The target is an ImmA/IrrE family metallo-endopeptidase from Verrucomicrobiota, or possibly one domain of it. Its binding site combines helices with flanking loops, and an 87-residue minibinder meets it mainly through the binder's second and third helices. All structures and binding effects here are computed, not measured.

Target sequence: MVTLDKSYVSPVPTNWTQQSVQDFAETTAAKLGYQPGGDIEHVVRLLGGMVTDEHWDSPSATGYIEVRDSRDFTINLSPLASGTRRRFTTAHELGHYILHTHMGKLHPVRITREGSNRLEWEANWFAAGFLMPTAEFKRLVKEGRNDAELAFHFDVSMSAVEIRRTVLG

Starting binder: KKKKKKKDDEDDEEEDSSEAQELLAELRALYKEIKAKGNPTDEDVDEFAGLMQRYREVGGNPNNEEYKELFLFGIELYLEVVLREQQ

The predicted pose of the binder on its target:
């Protein structure tokens, strides 16, 4: 990719509430055919993108997305990321693609996790709702599943489960 | 009952300007046109996304429920085109 080009367009946040972003993400996941614990990289490919392990030289696990055009984007992940971190980061970057670039209508865009706090909050909210839909989460809790079992079911970290549980009350 | 209605309801509700309301109407009309003719194109997706962006550019309320529903429809259009091209 041409890294010397400084013509990137700056996205703006949706400014939706956390609830709106998460509800939207749940519906979007369903429309994309994503099932809890499923193959999120397939979703990326379905949308015309790719996931790559290109990274900083540092072991710090910072992912980013580069959108070159509609259906032409790359999600870059640290090769050191674990499976659950990889999944959550991929969903986070999909949130940027969908919410912040309107599926590539806004391009060229490059979003790193060191960007605007609001953009990153919205992408995290998107990832949580995308990966852990409310009805499934509440059903499993009602069935007596603990946080480790929920983390296994959704294939996310226990921290993500803990946050989701707090949000859903 | 002596409750007084606040005069600033119009501002705190973030009512859409006439221009933003017209863009929602254009989105609604485009939605109906695409649904009626079927087989959306890349151009349909691009036009729909463009109107979504213009709504925000003119100060449209991003939390307007119809706008959010239309945003989701934009995803549906995008997916329909993408899936058709993979055949």

Each variant is compared with the parent, the best design so far. Mutated residues belong to the binder, and the residues they touch belong to the target.

Problem. Asp42 and Asp46 form salt bridges with target Arg71 and Lys105, and Asn63 hydrogen-bonds to the Asn15 backbone. Would Asp42→Thr/Asp46→Glu/Asn63→His hurt how this binder sticks?

Solution. Yes, it is predicted to hurt badly. Thr42 and Glu46 only graze their partners, and His63 finds no stable contact. Losing these polar links probably explains the drop, though no single mutation can be blamed.

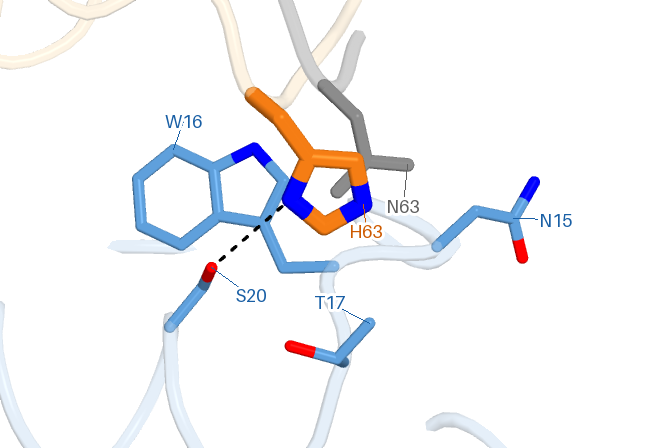
Asn63→His near target Asn15 and Trp16, with the old side chain gray, the new one orange and target residues blue. Throughout, dashed lines are the polar contacts of just the one model drawn; the text counts only contacts that most of the models share.

Problem. Leu72, in the third helix, packs against target Phe24, Thr27 and Lys31. Does Leu72→Thr sacrifice binding strength?

Solution. No, predicted strength improves, and this variant becomes the parent. Thr72 only brushes the same residues, so the contacts do not explain the gain. Perhaps a smaller side chain lets the helix settle more comfortably.

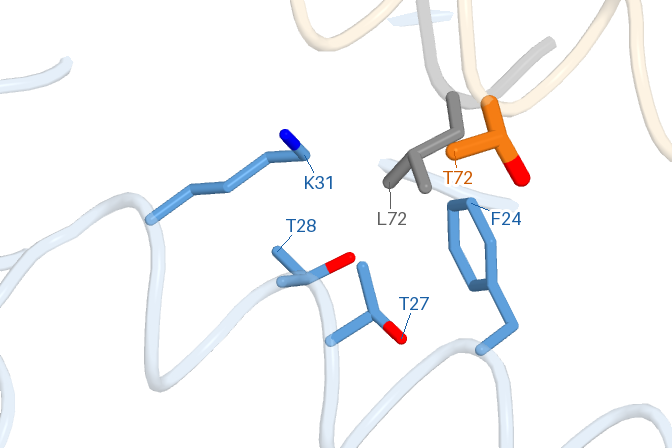
Leu72→Thr beside target Phe24, Thr27, Thr28 and Lys31.

Problem. Arg56 hydrogen-bonds to the target's Pro13 backbone, Lys68 lies on Trp16 and bonds to Ser20, and Glu85 pairs with Arg71. How does Arg56→Leu/Lys68→Met/Glu85→Leu compare with the parent in affinity?

Solution. It falls far short in the prediction. Met68 still lies on Trp16, but neither leucine holds a contact. Hydrophobic side chains cannot replace the hydrogen bonds and salt bridge, which is the likely cost.

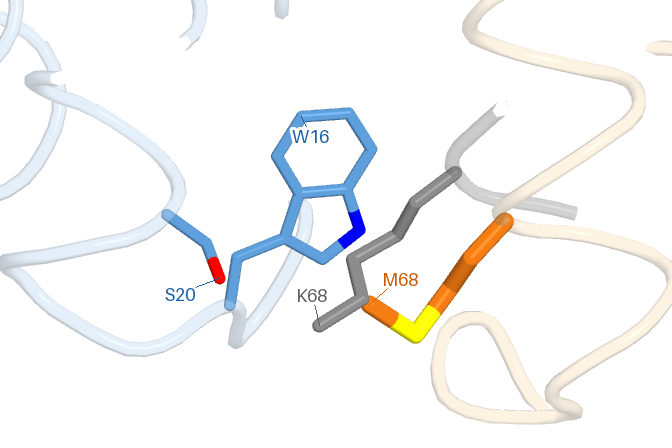
Lys68→Met with target Trp16 and Ser20.

Problem. Lys68 touches target Trp16 and Ser20. Tyr78 hydrogen-bonds to Tyr97 and the Leu47 backbone while packing against both, Arg71 and Met103. Val82 rests on Leu46 and Arg71. Would Lys68→Leu/Tyr78→Phe/Val82→Ile weaken binding?

Solution. Yes, a large loss is predicted. Leu68 keeps only Trp16, Ile82 keeps only Arg71, and Phe78 moves toward Ser70, Met103 and Lys105. Binder Arg56 and Pro62 also lose hydrogen bonds. The damage is widespread and cannot be assigned to one mutation.

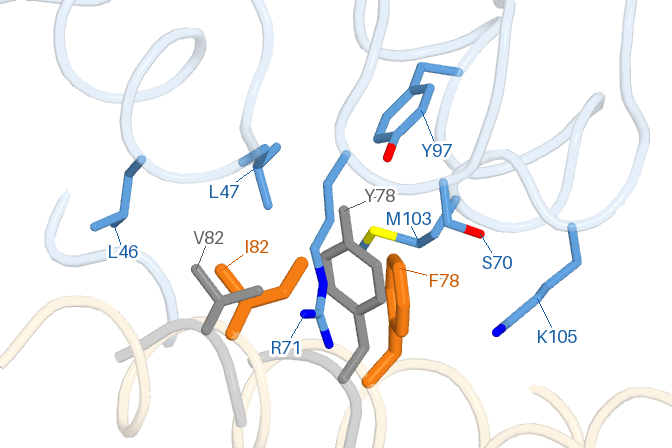
Tyr78→Phe/Val82→Ile among target Leu46, Leu47, Arg71, Tyr97 and Met103.

Problem. Thr72 lightly touches target Phe24, Thr27 and Lys31. Does Thr72→Ile sacrifice binding strength?

Solution. Yes, computed strength drops sharply. Ile72 packs on Trp16 and Phe24, but binder Phe71 loses Phe24, and binder Pro62 and Lys68 lose hydrogen bonds. Since threonine also beats leucine, a larger hydrophobic group here seems to disturb its neighbors.

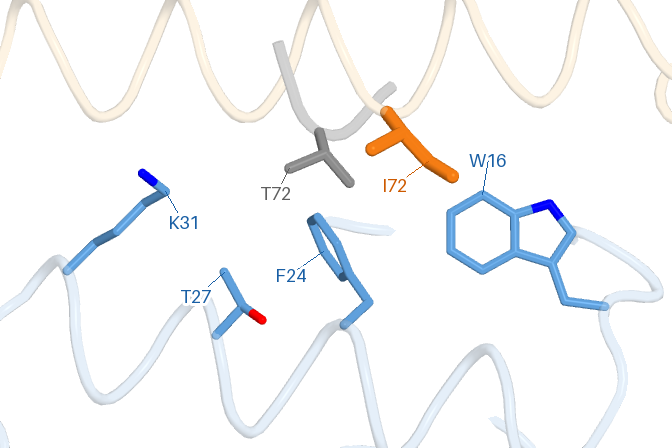
Thr72→Ile near target Trp16, Phe24, Thr27 and Lys31.

Problem. Ile75 sits against target Phe24, Ile98 and Met103. How does Ile75→Phe compare with the parent in affinity?

Solution. It is predicted to outperform the parent and takes its place. Phe75 keeps Ile98 and Met103 and trades Phe24 for Thr28, Lys31 and Leu32. The broad ring probably fills this largely hydrophobic pocket more completely.

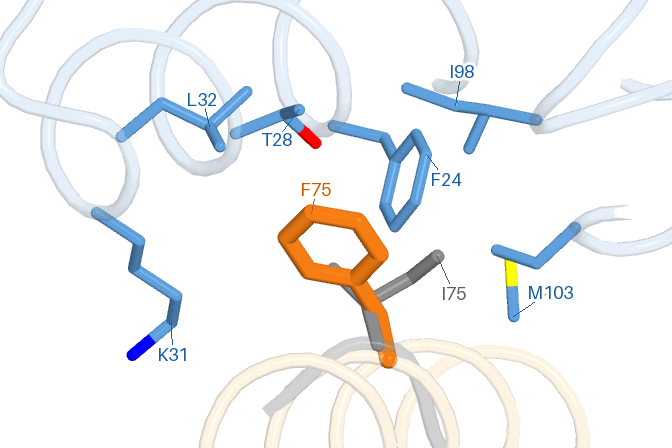
Ile75→Phe among target Phe24, Thr28, Lys31, Leu32, Ile98 and Met103.

Problem. Gln53 packs on target Lys105, while Glu76 and Glu85 form salt bridges with Lys31 and Arg71. Would Gln53→Arg/Glu76→Arg/Glu85→Gln hurt binding?

Solution. Yes, it is expected to hurt greatly. Arg53 has no lasting contact, Arg76 scarcely reaches Lys31, and Gln85 keeps a hydrogen bond to Arg71 without the charge pairing. Making the binder more positive probably suits these basic partners poorly.

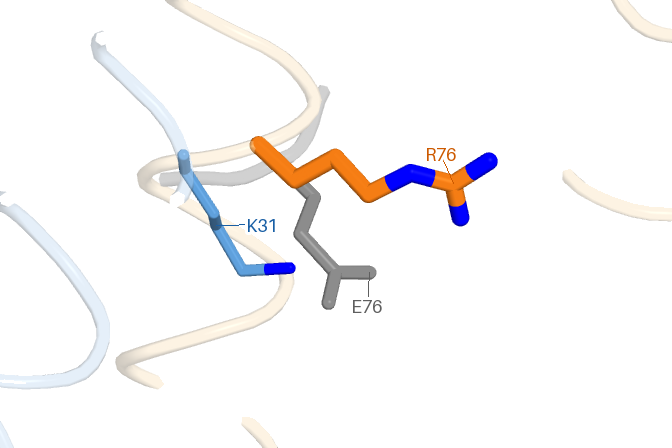
Glu76→Arg beside target Lys31.

Problem. Gln53 lies on target Lys105 and Leu83 on Leu46. Tyr78 packs against Leu47, Arg71, Tyr97 and Met103, hydrogen-bonding to Tyr97. Does Gln53→Ile/Tyr78→Phe/Leu83→Val sacrifice binding strength?

Solution. No, modelled strength improves, and all three mutations carry forward. Ile53 spreads across His102, Lys105 and Leu106, and Phe78 keeps the ring's packing without the hydroxyl. Val83 hardly touches Leu46, whose backbone now bonds to binder Gln86. Wider packing at 53 may contribute, but it is not isolated. Tyr78→Phe also appears in an earlier losing variant, so its effect alone is unknown.

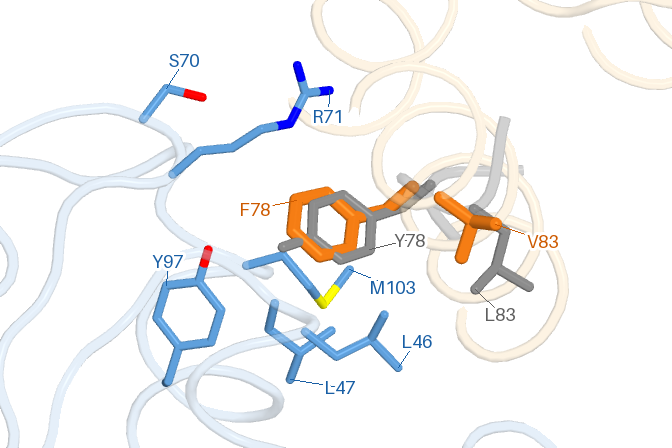
Tyr78→Phe/Leu83→Val near target Leu46, Leu47, Arg71, Tyr97 and Met103.

Problem. Arg56 bonds to the backbone of target Pro13 and Thr14, Gly74 grazes Met103, and Val82 packs on Leu47 and Arg71. How does Arg56→His/Gly74→Gln/Val82→Ser compare in affinity?

Solution. It matches the parent closely in the prediction, and the parent stays. His56 rests on Val12, Gln74 bonds to His102 and packs on it and Met103, and Ser82 bonds to Arg71. The new contacts may roughly offset those lost.

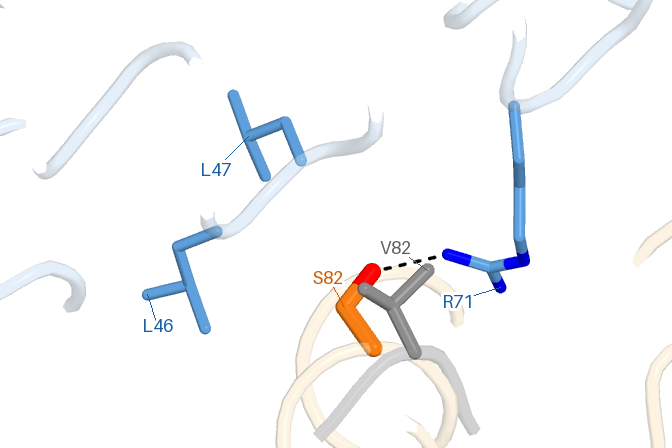
Val82→Ser with target Leu46, Leu47 and Arg71.

Problem. Phe75 contacts target Thr28, Lys31, Leu32, Ile98 and Met103. Would Phe75→Asn hurt binding?

Solution. Yes, the predicted loss is large. Asn75 bonds to Thr28 and touches Phe24 and Met103, but leaves Lys31, Leu32 and Ile98. Binder Asp46 also loses its salt bridge. A hydrogen bond apparently cannot repay the missing hydrophobic bulk.

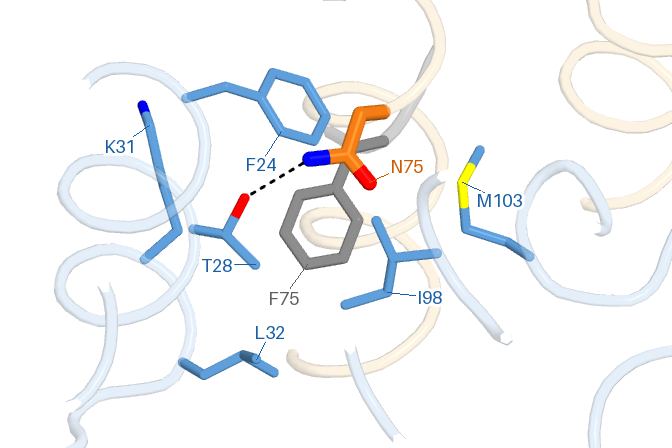
Phe75→Asn among target Phe24, Thr28, Leu32, Ile98 and Met103.

Problem. The Pro62 backbone bonds to target Trp16. Phe78 and Val82 both pack on Leu47 and Arg71, and Phe78 also reaches Tyr97 and Met103. Does Pro62→Tyr/Phe78→Asp/Val82→Glu sacrifice binding strength?

Solution. Yes, much of the predicted strength is lost. Tyr62 rests on Val12 without the Trp16 bond. Both new acids pair with Arg71, but binder Asp42 loses that partner, and neither acid packs on Leu47 or Tyr97. Extra salt bridges seem a poor trade for these contacts.

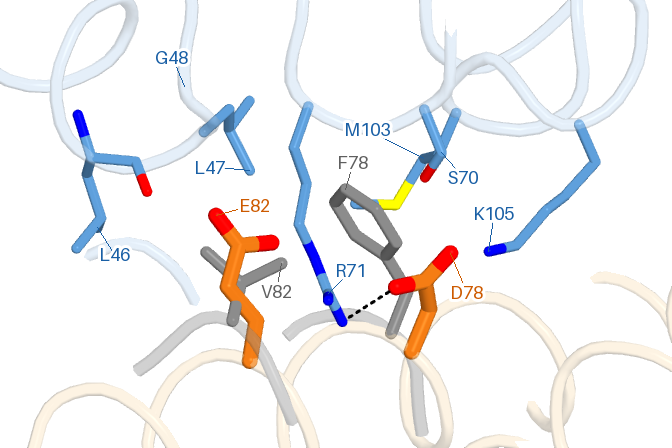
Phe78→Asp/Val82→Glu near target Leu47, Arg71 and Met103.

Problem. Lys68 lies along target Trp16 and hydrogen-bonds to Ser20. How does Lys68→Asn compare in affinity?

Solution. Its computed affinity falls far short. Asn68 packs on and bonds to Trp16, but loses Ser20. Lysine probably suits this spot by combining a long chain with a polar tip, a combination that methionine and leucine also lack.

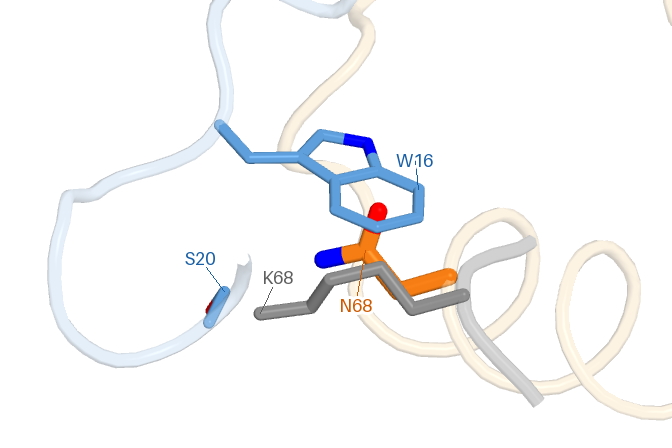
Lys68→Asn with target Trp16 and Ser20.

Problem. Phe71 packs on target Trp16, Phe24, Leu99 and His102, Phe78 on Leu47, Arg71, Tyr97 and Met103, and Val81 just brushes Arg71. Would Phe71→Ala/Phe78→Leu/Val81→Ser hurt binding?

Solution. Yes, it is predicted to hurt. The binder shifts on the target, Ala71 and Ser81 make no stable contact, and Leu78 lands on His102, Met103 and Lys105. The two rings probably help hold the helix in place, though their roles are not separated.

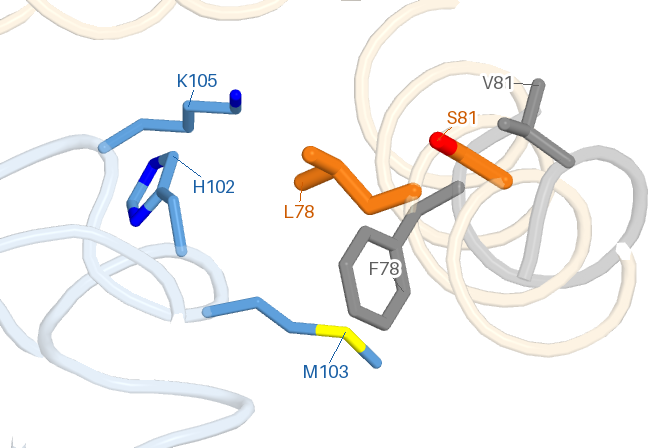
Phe78→Leu/Val81→Ser near target His102, Met103 and Lys105, with the parent overlaid on the variant's pose.

Problem. Ile53, in the second helix, packs on target His102, Lys105 and Leu106. Does Ile53→Leu sacrifice binding strength?

Solution. No, predicted strength is preserved, and the parent stays. Leu53 touches the same residues, suggesting that either branching pattern fits.

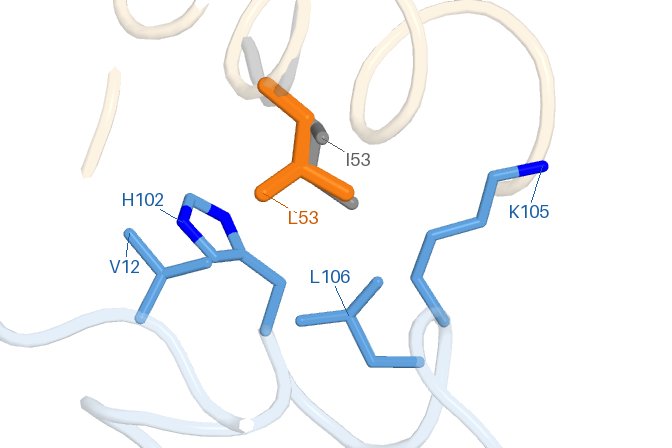
Ile53→Leu beside target Val12, His102, Lys105 and Leu106.

Problem. Gly50 makes faint contact with target Lys105. How does Gly50→Asp compare in affinity?

Solution. The two are expected to bind about equally, so the mutation is not kept. Asp50 packs on Lys105 without forming a salt bridge, while binder Arg56 loses its bond to the Thr14 backbone. These small changes may cancel.

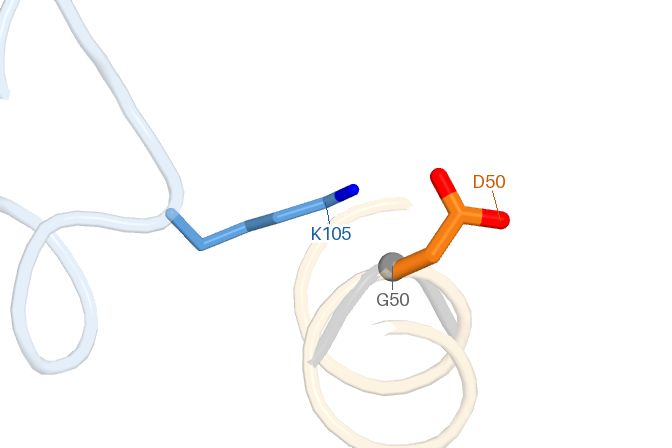
Gly50→Asp beside target Lys105.

The best design overall carries Gln53→Ile/Leu72→Thr/Ile75→Phe/Tyr78→Phe/Leu83→Val. It is predicted to bind far better than the starting binder, with a confidently modelled interface.

Final binder: KKKKKKKDDEDDEEEDSSEAQELLAELRALYKEIKAKGNPTDEDVDEFAGLMIRYREVGGNPNNEEYKELFTFGFELFLEVVVREQQ

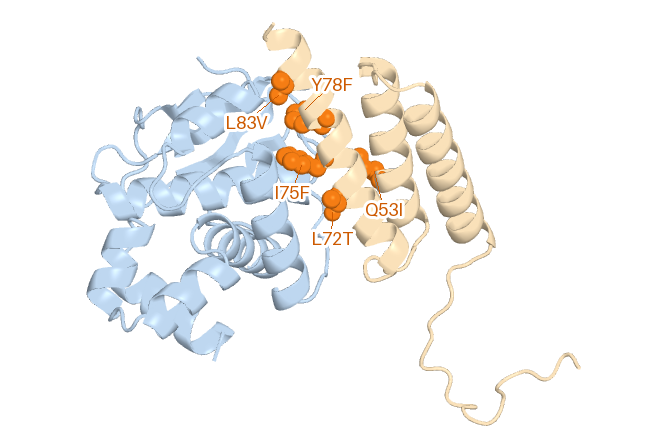
The final complex, with the target pale blue, the binder pale orange and side chains that differ from the start as orange spheres.

For this target, the predictions favor a hydrophobic stripe along the binder's third helix. Binder Phe71 covers target Trp16, Phe24 and Leu99, Phe75 fills the pocket by Leu32 and Ile98, and Phe78 lies against Leu47 and Tyr97, supported by binder Leu79 and Val82. The evidence for a large ring is clearest at 75. Position 72 does best with the smaller threonine, and 53 accepts isoleucine or leucine.

Around that stripe, the favored designs keep binder Asp42 and Glu85 facing target Arg71, Asp46 facing Lys105, and Glu76 facing Lys31. Binder Lys68 reaches target Ser20, while binder Arg56, Pro62 and Asn63 hydrogen-bond to the target loop from Pro13 to Trp16. The predictions argue against a small polar residue at 75, hydrophobic bulk at 72 and replacing Lys68. More tentatively, because those mutations come in groups, they discourage removing the rings at 71 and 78, stripping the acids, or placing positive charges opposite the target's lysines.